# Shaping a minibinder against a Rhizobium UPF0033 protein

A cysteine, set in a loop between a lysine and a proline, marks the binding site on the target, a UPF0033 domain-containing protein from Rhizobium. Nearby helices add a mixture of nonpolar and acidic side chains.

Target sequence: MNPVLYDLRGLKCPLPVMKTRRKLADLASGTLILVDTSDPLAVIDMPHFCNEDGHELVETEKTENGHRFLIRKG

Starting binder, 93 residues: SLNARVRRLMDEAIALKVSILAMLERNNPEEDAEVERLLRELKAKYRELRRLYERYEAEIDDPDEVKAMLNVTAAWIKFLEARFKRNRRSRSQ

In silico complex, binder last:
Amino acid sequence: MNPVLYDLRGLKCPLPVMKTRRKLADLASGTLILVDTSDPLAVIDMPHFCNEDGHELVETEKTENGHRFLIRKG
Amino acid sequence: SLNARVRRLMDEAIALKVSILAMLERNNPEEDAEVERLLRELKAKYRELRRLYERYEAEIDDPDEVKAMLNVTAAWIKFLEARFKRNRRSRSQ
């Protein structure tokens, strides 16, 4: 399993969601993306985005500097 | 200007989300009235930002950013209200 890596650390609300949406639009359905964030608001913003846009939030991992989200494009 | 007001509303909404969450994490009943006040303020800023977006979208520099902010802020309001209600309920039991 080799997800597309996407580093969005340092960006604040709502930019992590905006950039993830744009990145996923370029990917085929079923593709995994691993999104790295440091914005404390991402823990609500990213799951909400996945639900609204029909992507699967496979895993959320707490990291030293924030959170990492494993998302499967729907 | 319109775009300066839009930016200010978004920045203020972020600050309110952070402040309310911190208070809810403390779960101090003495702060309940202030949590209510800040939630009302957050809702008011959400409504004003929505009004500006709906009426003046063509004049907004980055309308996609504003639309994204509206969407995530609506989700945050629901989340914060649910957590506030849960906190108060747990203290009465």

The binder faced the site with helices 1 and 3, and each round made one mutation in the running best. All structures and effects came from predicting the complex and rating its interface; none was measured.

1. D64L, in helix 3 of the binder, ranked worse than the start. The aspartate had only grazed target M18 and R22, and the leucine variant could not be placed reliably on the target. An acid near R22 may have offered an attraction that leucine could not.

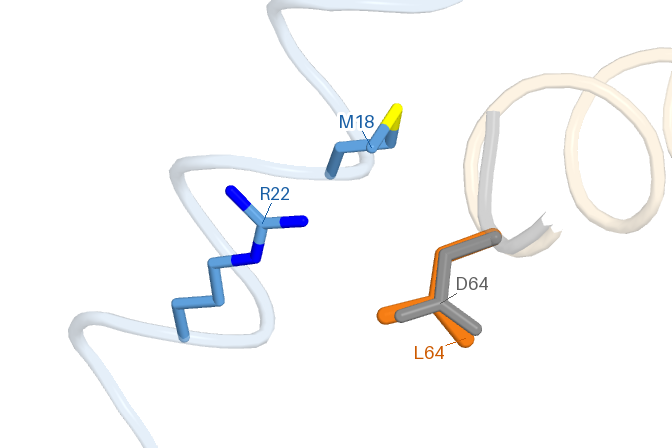
D64L laid onto the earlier design's pose, with the old side chain gray, the new one orange, and target M18 and R22 blue. Each close-up shows one of several predicted models, with close polar atoms joined by dashes; the discussion ignores those that don't recur across predictions.

2. F79W, farther along helix 3, made the modelled interaction far weaker. Phenylalanine had rested against target I44, whereas tryptophan left the binder's position uncertain. Both are aromatic, so the larger double ring was probably the difficulty.

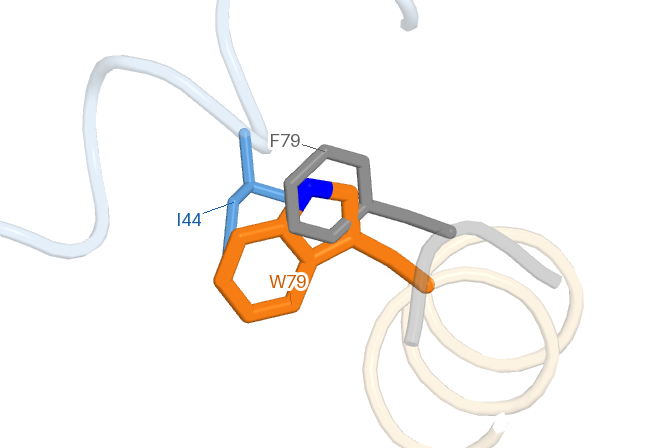
F79W beside target I44.

3. With K17I in helix 1, the design ranked worse. Lysine had lain against target L41, and no dependable complex emerged after the change. Lysine's long, flexible chain can cover a nonpolar neighbor while leaving its charge in water, which the shorter, branched isoleucine may have been unable to imitate.

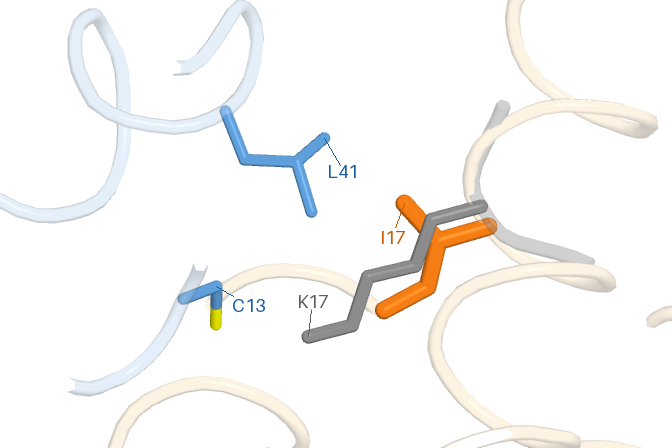
K17I with target C13 and L41.

4. M69F, in helix 3, left the ranking about the same. Phenylalanine covered target C13 and P14 just as methionine had, suggesting that this loop accepted either large nonpolar side chain. Methionine was retained.

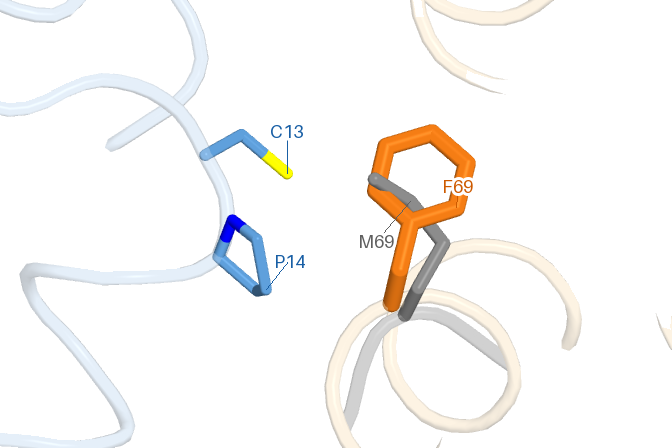
M69F next to target C13 and P14.

5. M69D weakened the modelled interaction. Where methionine had met target C13 and P14, the aspartate variant had no trustworthy placement. A short, charged side chain was presumably a poor cover for this largely nonpolar patch, since burying a charge means stripping away its water.

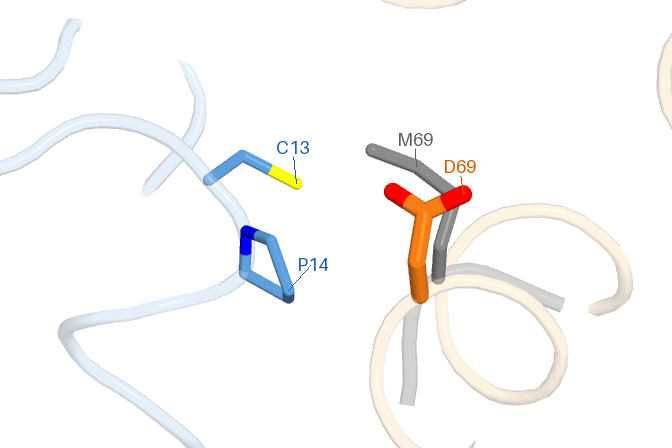
M69D with target C13 and P14.

6. E65W, a turn earlier in helix 3, ranked worse. Glutamate had leaned on target P14 and M18, contacts that the carbon stem of a charged residue can supply. With tryptophan the arrangement became uncertain, perhaps because a rigid ring could not lie in the same space.

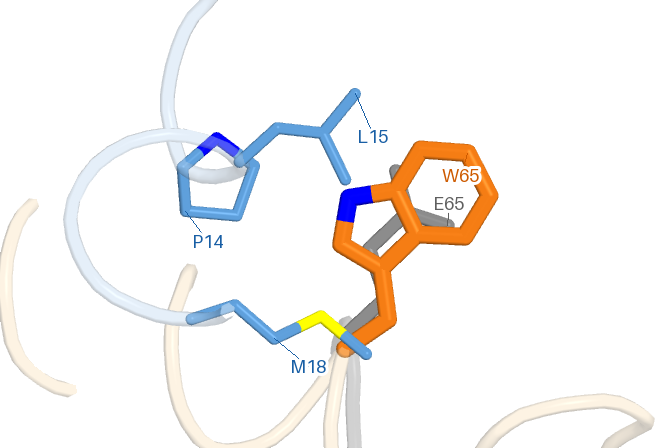
E65W among target P14, L15 and M18.

7. M69I gave a weaker modelled interaction. Isoleucine still touched target C13 and P14, so the contacts alone did not explain the result. Given that phenylalanine was tolerated, branching close to the backbone may have been the wrong shape for this position.

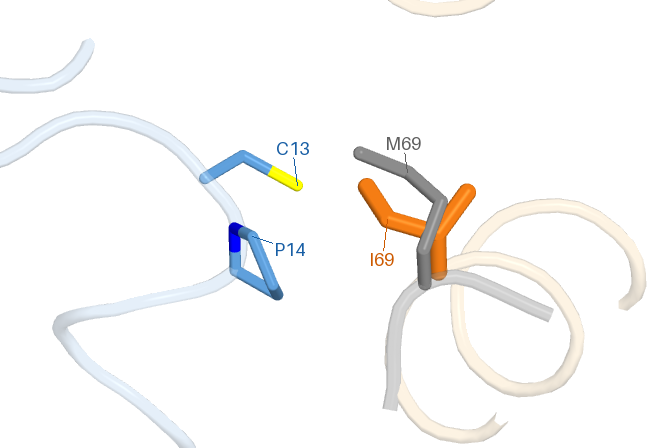
M69I facing target C13 and P14.

8. I14L, in helix 1, ranked worse. Isoleucine had bridged target C13 and L41, but the leucine variant lacked a well-defined binding mode. The two side chains are isomers, which pointed to shape as the likely cause.

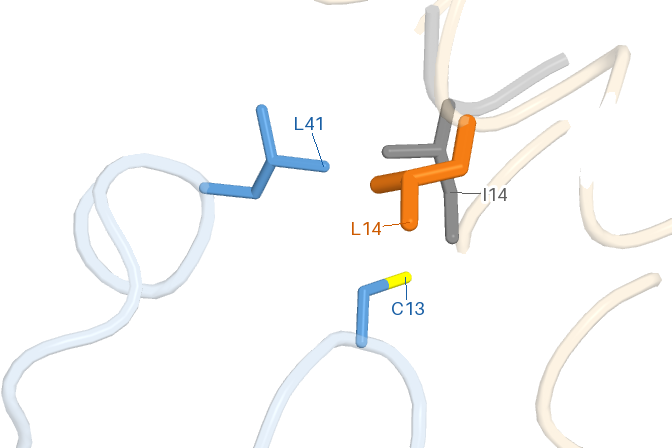
I14L near target C13 and L41.

9. After D11A, also in helix 1, the modelled interaction was weaker. The aspartate had made no consistent contact with the target, yet the variant could not be positioned with confidence. The contacts offered no explanation.

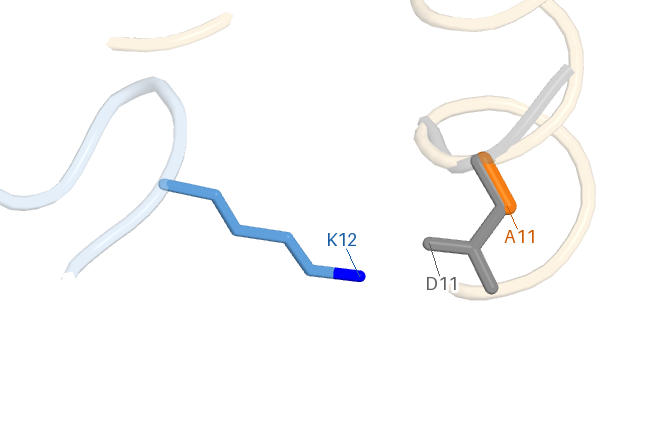
D11A laid onto the earlier design's pose, with target K12.

10. D64Q ranked far worse, leaving the start as the running best. Aspartate's slight contact with target M18 and R22 gave way to an unreliable complex. Polar glutamine and nonpolar leucine both removed the negative charge, so that charge, or aspartate's compact size, plausibly mattered.

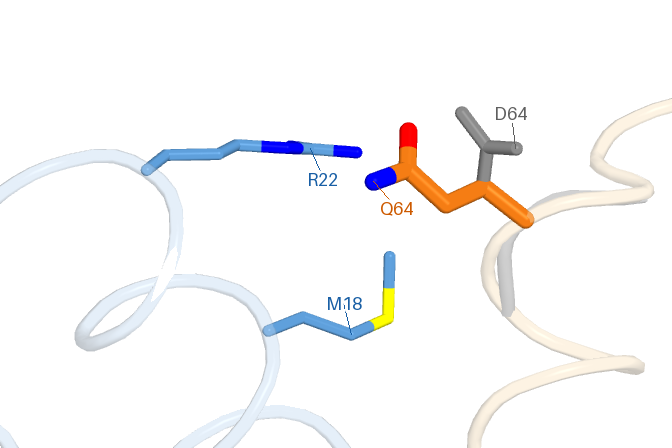
D64Q laid onto the earlier design's pose, with target M18 and R22.

11. W76Q, in helix 3, ranked far better and became the running best. Tryptophan had pressed against target L41 and I44 and formed a hydrogen bond to D45. Glutamine gave up that packing but kept the bond, as its amide can also donate to a carboxylate. Meanwhile, binder V18 gained contact with target P40, and binder L21 with target I44. Removing the bulky ring apparently let helix 1 settle against the target.

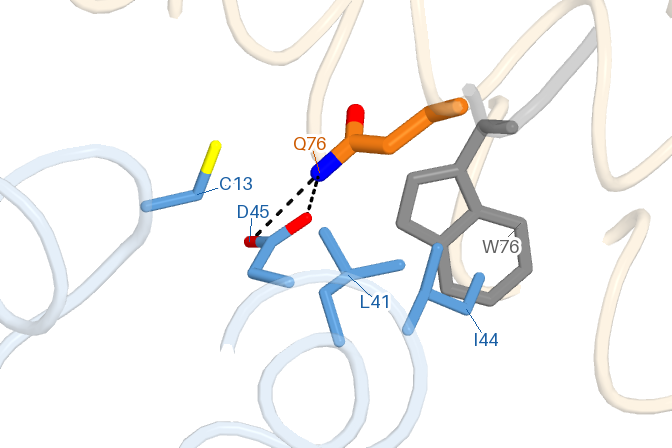
W76Q with target C13, L41, I44 and D45.

12. I14Y strengthened the modelled interaction and was carried forward with W76Q. In the running best, isoleucine had packed only against target C13. Tyrosine reached target K12, C13, D39 and L41 and formed a hydrogen bond to D39. A broad ring with a polar tip seemed to suit this mixed surface, offering a reach and a hydroxyl that both isoleucine and leucine lacked.

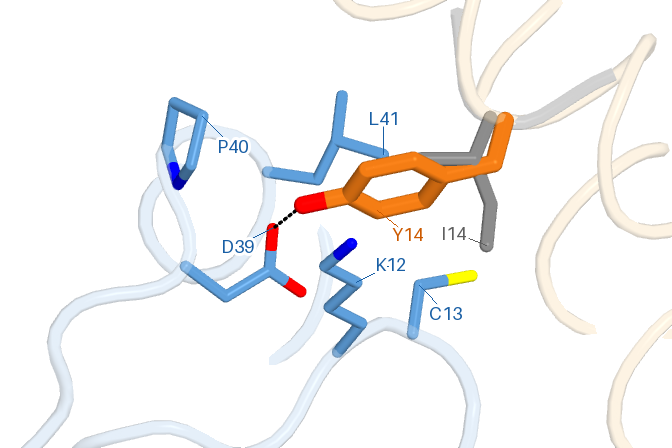
I14Y among target K12, C13, D39, P40 and L41.

13. F79R ranked worse than the double mutant. Arginine still met target I44, but contacts shifted elsewhere: binder D64 formed a salt bridge with target R22, and binder E65 and V72 reached target L15 and V17, respectively. Binder V18, however, lost target L41. The added contacts evidently did not compensate. Together with F79W, this suggested that I44 was best matched by a nonpolar ring of moderate size.

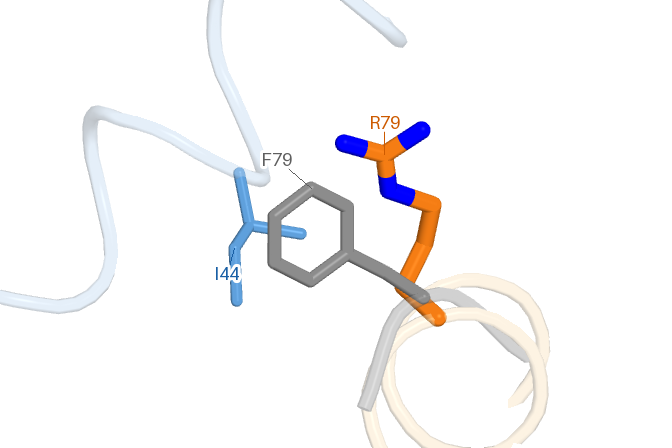
F79R beside target I44.

14. L21E, in helix 1, made the modelled interaction weaker. Leucine had brushed target P40, L41 and I44, while glutamate held no lasting contact. Even light nonpolar cover may have been useful here, and a carboxylate would have found little to attract it among those residues.

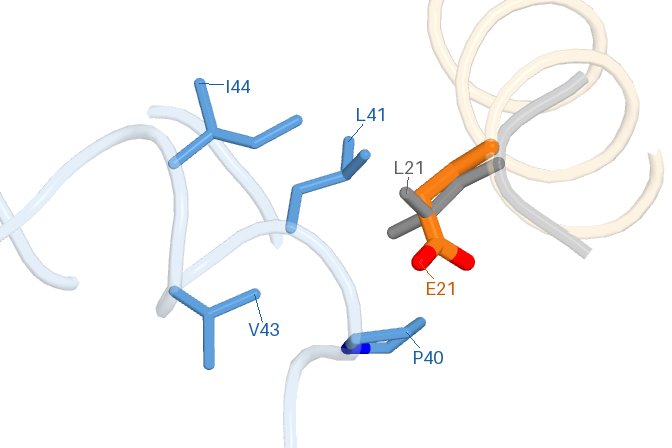
L21E with target P40, L41, V43 and I44.

15. Y14Q ranked worse, so tyrosine stayed. Glutamine only skimmed target K12, C13, D39 and L41, and the hydrogen bond to D39 disappeared. Binder L21 gained target P40, but binder V18 lost target L41. A polar tip alone appeared insufficient; the ring probably both filled the space and positioned the hydroxyl.

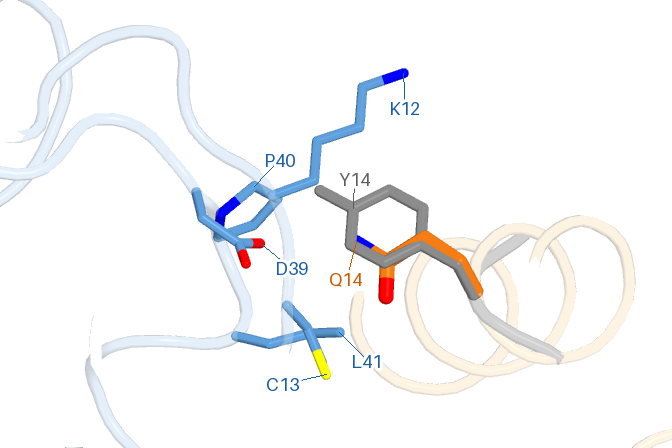
Y14Q among target K12, C13, D39, P40 and L41.

16. With V72L in helix 3, the modelled interaction grew stronger, giving a new running best. Leucine kept valine's contacts with target C13 and D45 and extended to P14 and V17. Binder L21 also settled on target P40, and binder N71 formed hydrogen bonds to target H48 and E52. The longer side chain likely filled nonpolar space beside the cysteine loop and adjusted how the helices sat.

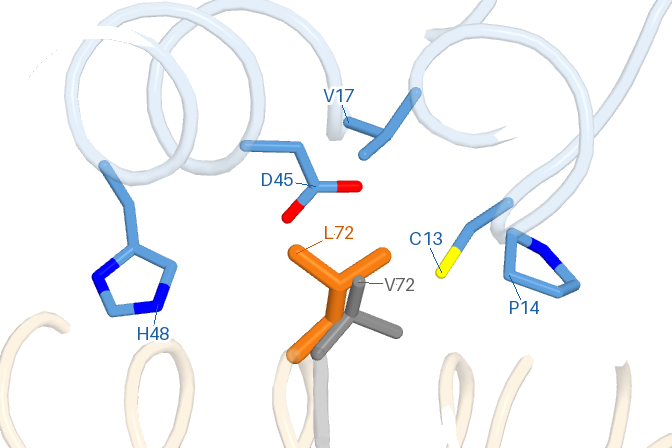
V72L with target C13, P14, V17, D45 and H48.

17. L80F, in helix 3, ranked about the same and was not kept. Leucine had been at the fringe of target I44, and phenylalanine made fuller contact. Binder F79 already covered that residue, so the extra packing may have been redundant.

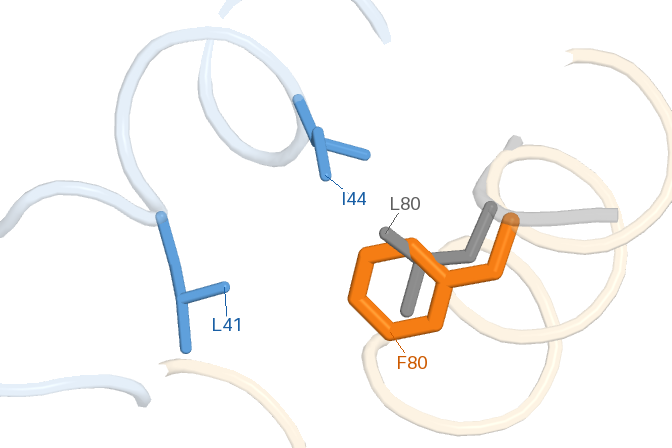
L80F near target L41 and I44.

The best design overall was I14Y/V72L/W76Q, which ranked far better than the start and had a confidently predicted interface.

Final sequence: SLNARVRRLMDEAYALKVSILAMLERNNPEEDAEVERLLRELKAKYRELRRLYERYEAEIDDPDEVKAMLNLTAAQIKFLEARFKRNRRSRSQ

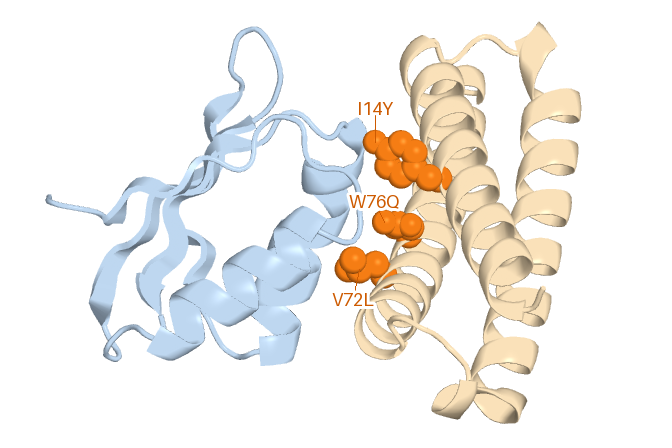
The final complex, with the target pale blue, the binder pale orange, and the side chains changed by I14Y/V72L/W76Q as orange spheres.

For this target, the predictions favored nonpolar cover over the cysteine loop and the P40, L41 and I44 patch, together with hydrogen bonds to nearby acids. Three binder positions stood out. Position 14 favored tyrosine, spanning target K12, C13 and L41 while bonding to D39. Position 72 favored leucine, long enough to reach target P14 and V17. Position 76 favored glutamine, a slim hydrogen bond donor for target D45.

Around these, binder K17, V18 and L21 covered the target's P40 and L41, while binder E65 and A68 lay against target P14 and M18. Binder N71 bonded to target H48 and E52, with binder A75 also resting on the histidine. Position 69 accepted methionine or phenylalanine, and position 79 did best with phenylalanine.

The predictions disfavored tryptophan at binder positions 65, 76 and 79, acids at 21 and 69, arginine at 79, isoleucine at 17 and 69, and leucine or glutamine at 14. They also favored keeping binder D11 and D64, at least in the starting design, despite how little either touched the target.